Engineer: This site mixes charged side chains, several of them arginines, with exposed hydrophobic groups, and a binder has to accommodate both. The target is a YruB-family glutaredoxin-like protein from Methanocella, and the binder is an antibody Fv.

Target: MKKVKIYSQPTCPDCNNVKAYLDRKGVPYEDINVQEDKKAMEEMVRRYGIRVTPVIIIGDRVMVGFNAPKLNKLLSAED

Starting Fv: VH: QVQLVQSGAEVKKPGASVKVSCKASGYTFTDYSMNWVRQAPGQGLEWMGLINSEGIYTNYAQKLQGRVTMTTDTSTSTAYMELRSLRSDDTAVYYCARMDSTGSLDYWGQGTLVTVSS VL: DIQMTQSPSSLSASVGDRVTITCKASQNIDYWLGWYQQKPGKAPKRLIYSASSLDSGVPSRFSGSGSGTEFTLTISNLQPEDFATYYCQQTYSASLTFGQGTKLEIK

Analyst: Every structure and outcome here comes from computational prediction, with no experimental measurement behind it. H: and L: mark the binder's heavy and light chains, and target residues have no prefix. Numbering runs sequentially along each chain.

Engineer: What happens with H:S33R and H:Y57E?

Analyst: That variant is predicted to bind far more weakly. At the start, H:Ser33 in CDR-H1 hydrogen-bonds to the backbone of Arg46, while H:Tyr57 in CDR-H2 covers Tyr48, Ile50, Val62 and Val64. Afterward, no reliable pose emerges. Arginine may crowd the target helix, and glutamate seems ill suited to a hydrophobic patch.

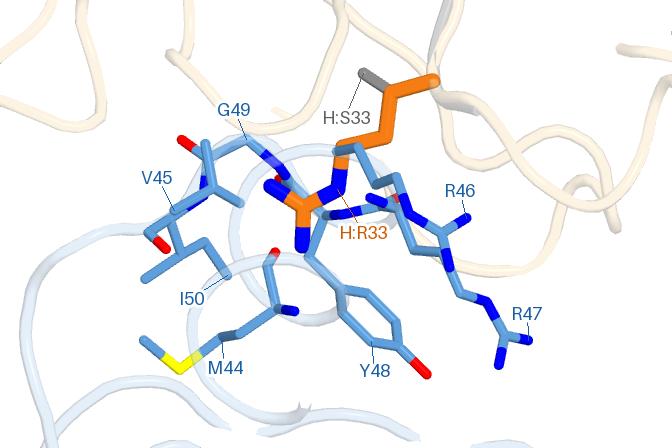
H:S33R overlaid on the earlier pose near Arg46, Arg47 and Tyr48, with the old side chain gray, the new one orange and target residues blue. Here and below, any dashes link polar atoms that lie close in one sampled model; some don't hold up in repeat predictions, and the text doesn't count them.

Engineer: What about H:D31N with H:S101G?

Analyst: The pair is predicted to bind more tightly and becomes the baseline. H:Asn31 keeps the aspartate's backbone hydrogen bond to Arg46. In CDR-H3, H:Ser101 rests against Glu42 and Arg46, whereas glycine only grazes them and Val45. These contacts don't explain the gain, and neither change can be credited alone.

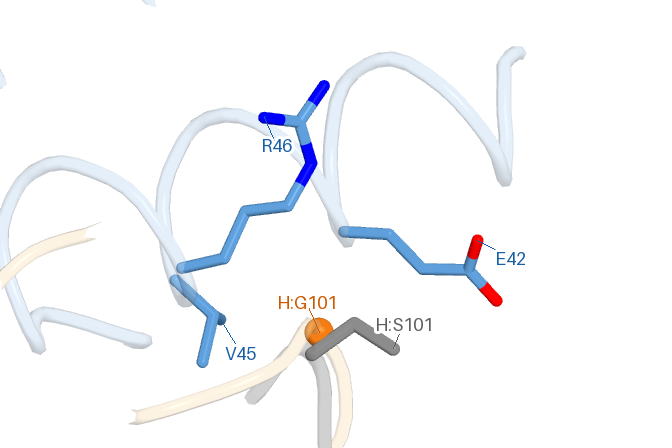
H:S101G beside Glu42, Val45 and Arg46.

Engineer: And H:Y57V with H:G101K?

Analyst: Predicted binding is much weaker, and the complex cannot be placed with confidence. Valine may be too short to replace the ring lying on Tyr48, Ile50 and Val62, or lysine may not fit where glycine skirts the helix.

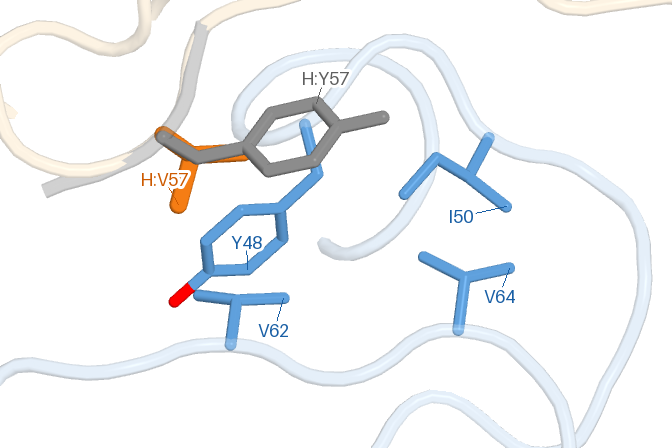
H:Y57V superimposed on the earlier pose, with Tyr48, Ile50, Val62 and Val64.

Engineer: How do H:M99L and H:G101D fare?

Analyst: This variant is predicted to bind more weakly. H:Met99 in CDR-H3 sits against Val45 and Gly49, which leucine scarcely reaches. Aspartate makes more contact with Glu42 and Arg46 than glycine does, but brings its negative charge close to that of Glu42. Repulsion, lost packing or both could be responsible.

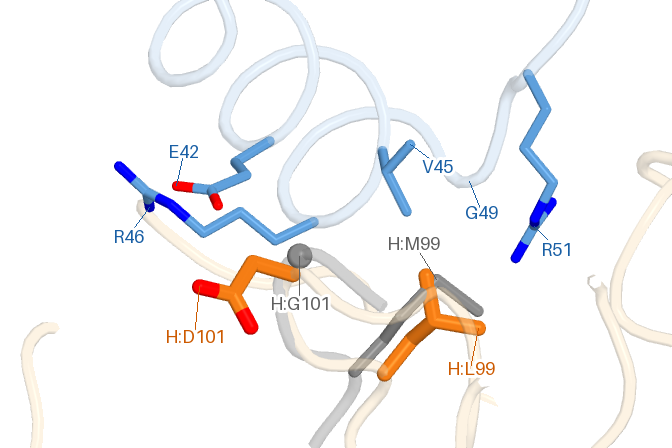
H:M99L and H:G101D with Glu42, Val45, Arg46 and Gly49.

Engineer: Suppose we combine H:T30D, H:S33Q and L:Y92D?

Analyst: Together they give far weaker predicted binding, with no dependable pose. In the baseline, H:Thr30 just brushes Arg47, as L:Tyr92 in CDR-L3 does Arg51. H:Ser33 is more engaged, bonding to Arg46 and leaning on Arg47, so its replacement is a suspect, though this variant can't establish that.

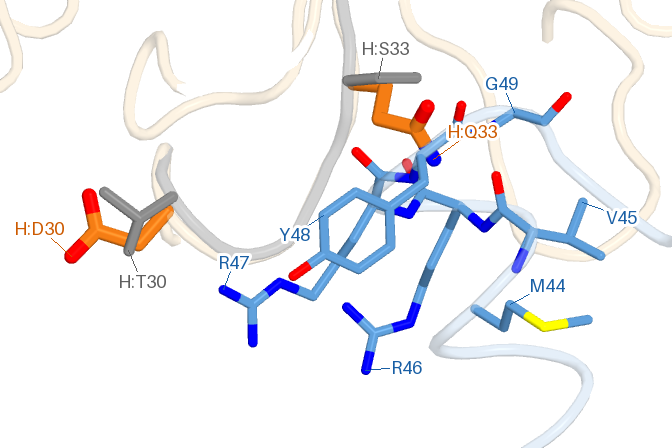
H:S33Q and H:T30D laid over the earlier pose near Arg46 and Arg47.

Engineer: What does H:S33G do alone?

Analyst: It is predicted to bind much more weakly. Serine's contacts with Arg46 and Arg47 give way to an uncertain pose. Glycine can form backbone hydrogen bonds, so the cause may be extra loop flexibility or the missing beta carbon.

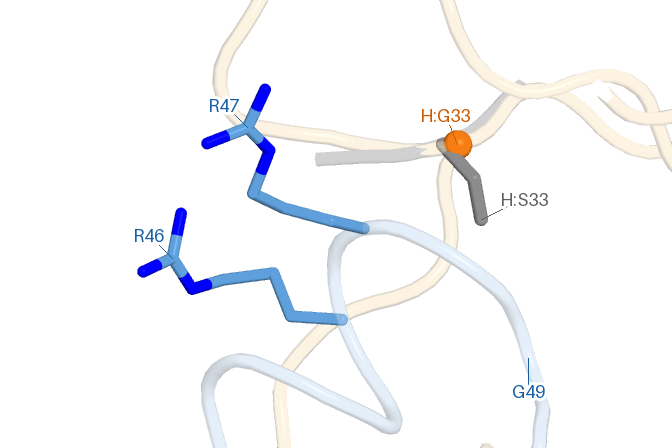
H:S33G next to Arg46, Arg47 and Gly49.

Engineer: And H:S33A?

Analyst: Predicted binding is about the same, so the baseline keeps serine. Alanine preserves the backbone-to-backbone bond with Arg46 but gives up the side-chain bond and the Arg47 contact, while H:Ile56 gains contact with Tyr48. The hydroxyl appears dispensable.

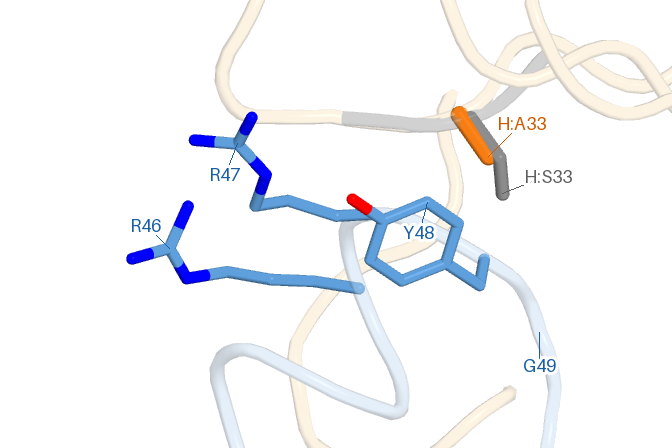
H:S33A with Arg46, Arg47 and Tyr48.

Engineer: How about H:S33Q by itself?

Analyst: It is predicted to bind far more weakly, and no trustworthy pose remains to show the Arg46 bonds. With the two backbones so close, there is probably room only for a small side chain. This change could suffice to explain the earlier triple variant.

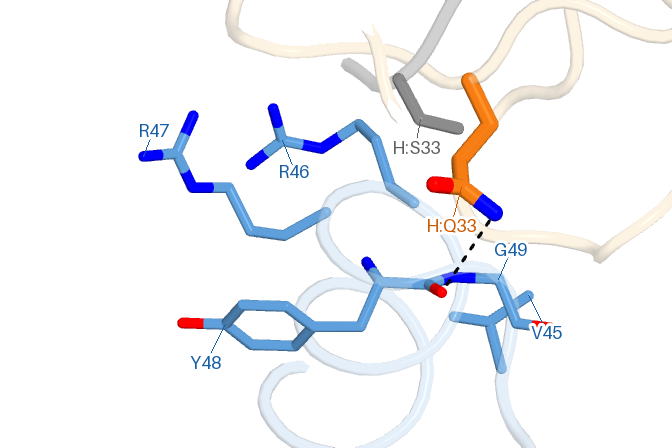
H:S33Q among Val45, Arg46, Arg47 and Tyr48.

Engineer: What comes of H:S33P with H:G101L?

Analyst: Modelled binding is far weaker, with the pose unresolved. Proline lacks the amide hydrogen that the backbone bond to Arg46 probably needs. Leucine also adds bulk where glycine skims Glu42, Val45 and Arg46, so either change may contribute.

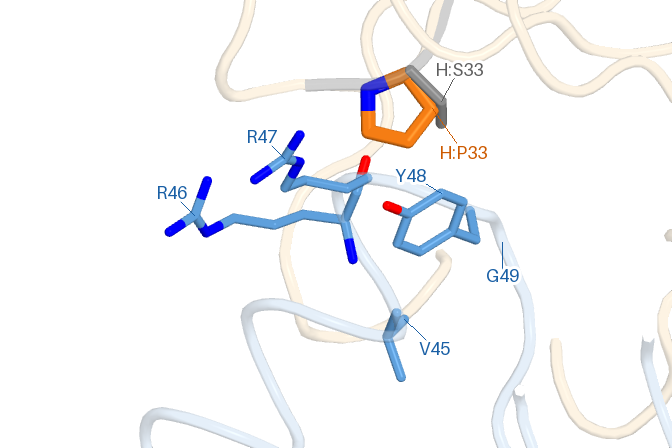
H:S33P placed on the earlier pose beside Val45, Arg46 and Arg47.

Engineer: What does H:I56F do?

Analyst: The variant is predicted to bind more tightly and is the new baseline. In CDR-H2, isoleucine contacts Asp60 and Val62, and phenylalanine keeps both while adding Tyr48. The broader ring plausibly covers this patch better, outweighing a lost hydrogen bond from H:Asn52 to the Arg47 backbone.

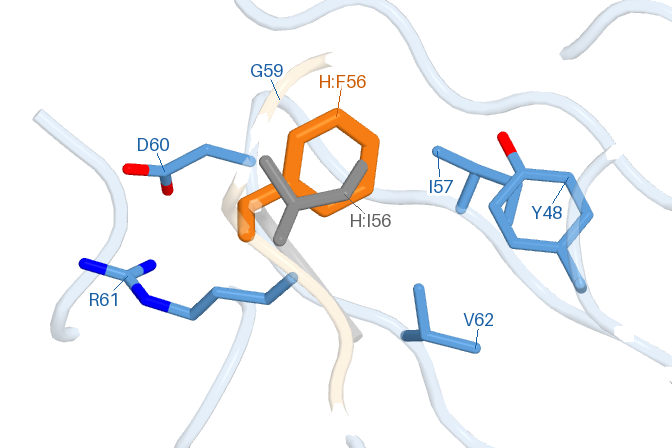
H:I56F with Tyr48, Asp60 and Val62.

Engineer: And H:S33A on this baseline?

Analyst: Predicted binding is essentially unchanged, and serine stays. Alanine again holds the backbone bond to Arg46 while dropping the hydroxyl's bond and the packing against Arg47.

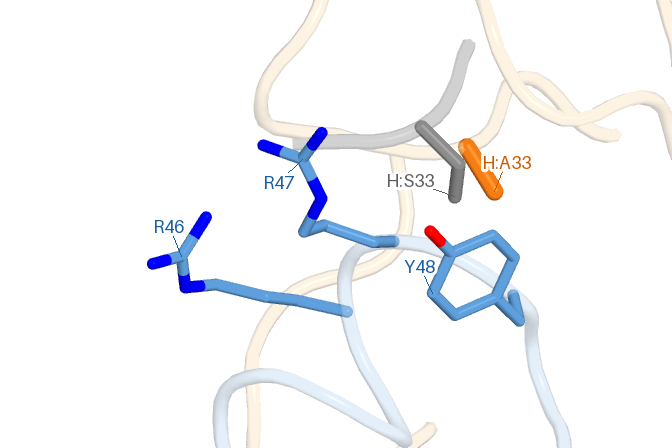
H:S33A near Arg46, Arg47 and Tyr48.

Engineer: What about H:S33W, H:T102F and L:Y92D?

Analyst: That combination is predicted to bind much more weakly and yields no credible pose. H:Thr102 and L:Tyr92 start with only glancing contacts, to Val45 and Arg51 respectively. Tryptophan in serine's narrow space by Arg46 is a likely problem, though it isn't isolated here.

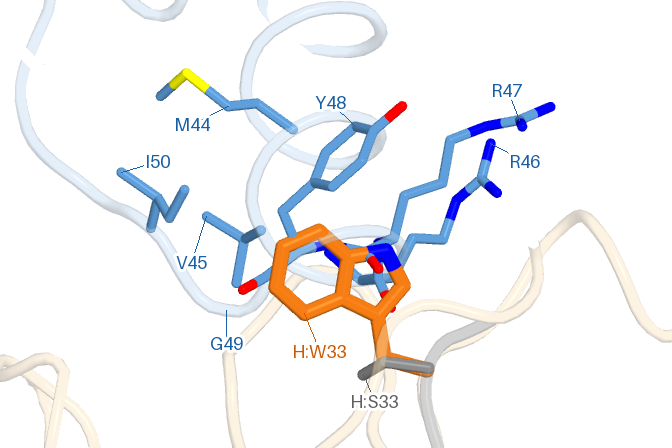
H:S33W overlaid on the earlier pose among Val45, Arg46, Arg47 and Tyr48.

Engineer: What about H:S33A, H:G103M and L:Y92K?

Analyst: This set is predicted to bind more tightly, and all three enter the baseline. Where H:Gly103 hardly meets Val45 and Arg51, methionine lies across Val45, Gly49, Ile50 and Arg51. L:Lys92 replaces tyrosine's faint contact with a backbone hydrogen bond to Arg51, and H:Thr102 gains one too. H:Ala33 retains the Arg46 backbone bond and Arg47 contact. Meanwhile, H:Met99 loses its packing on Val45, and L:Trp32 on Met41. Since alanine alone is neutral, the gain probably comes from one or both of the other changes.

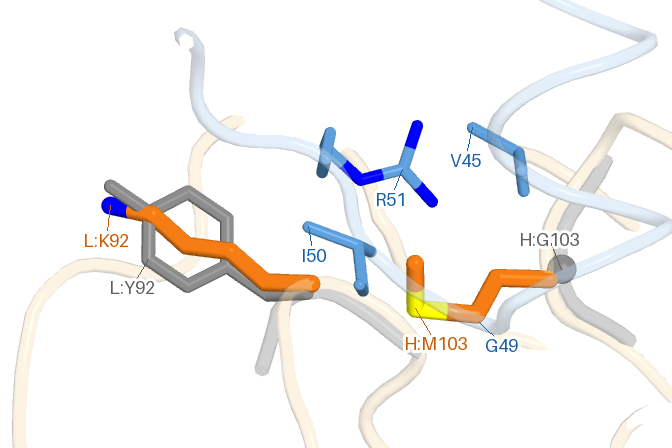
H:G103M and L:Y92K with Val45, Gly49, Ile50 and Arg51.

Engineer: How do H:D100Q, H:M103W and L:K92D turn out?

Analyst: Binding is expected to be far weaker, and the pose becomes unreliable. H:Asp100 only grazes Val45 and Arg46, but might help shape its loop. Rigid tryptophan may not fit where methionine bends along the target, and replacing L:Lys92 could disturb the bond to Arg51.

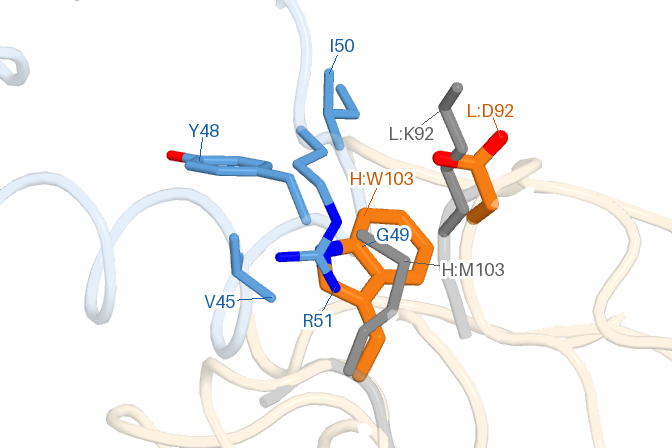
H:M103W and L:K92D set on the earlier pose near Val45, Gly49, Ile50 and Arg51.

Engineer: And H:F56Y, H:Y57I and L:K92E?

Analyst: The variant is predicted to bind far more weakly, although both heavy-chain positions keep their packing partners and glutamate adds a salt bridge to the backbone bond with Arg51. Elsewhere, H:Thr30 and H:Asn31 lose hydrogen bonds to Arg47, and H:Met99 loses its packing on Gly49. The interface may shift, costing more than the salt bridge returns.

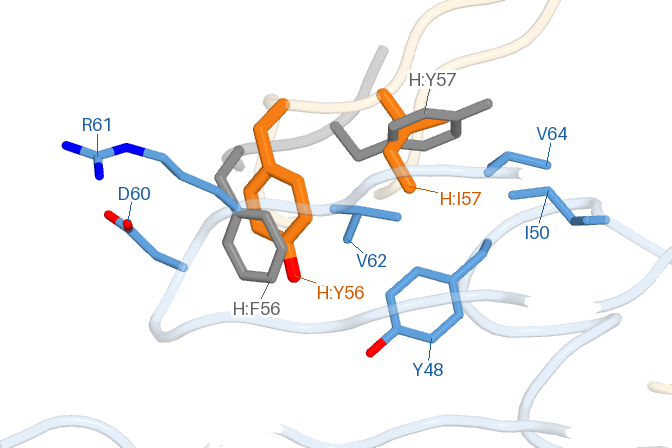
H:F56Y and H:Y57I with Tyr48, Ile50, Asp60 and Val62.

Engineer: Which design is best overall?

Analyst: The one carrying H:D31N, H:S33A, H:I56F, H:S101G, H:G103M and L:Y92K. It is predicted to bind far more tightly than the start, with moderate confidence in its interface.

Final Fv: VH: QVQLVQSGAEVKKPGASVKVSCKASGYTFTNYAMNWVRQAPGQGLEWMGLINSEGFYTNYAQKLQGRVTMTTDTSTSTAYMELRSLRSDDTAVYYCARMDGTMSLDYWGQGTLVTVSS VL: DIQMTQSPSSLSASVGDRVTITCKASQNIDYWLGWYQQKPGKAPKRLIYSASSLDSGVPSRFSGSGSGTEFTLTISNLQPEDFATYYCQQTKSASLTFGQGTKLEIK

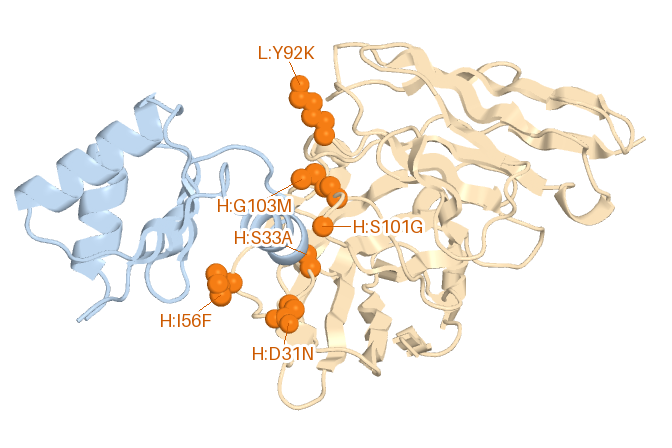
The whole final complex, with the target pale blue, the binder pale orange and side chains that differ from the start as orange spheres.

Engineer: So what does this target want from a binder?

Analyst: The predictions favor hydrogen bonds to Arg46, Arg47 and Arg51, made largely through the binder's backbone, alongside hydrophobic packing. H:33 does best with serine or alanine. Aromatic rings at H:56 and H:57 cover the patch around Tyr48 and Val62, and methionines at H:99 and H:103 lie along the Gly49 loop. The favored design also has H:Asn31, H:Gly101 and L:Lys92, though only the preferences at H:33 and H:56 rest on single changes.

The predictions argue against glycine or large side chains at H:33, and probably proline. With less certainty, they disfavor losing the ring at H:57 or putting bulk or negative charge at H:101, near Glu42. Despite the site's arginines, every variant that introduces an acidic residue is predicted to bind more weakly, although each also carries other changes.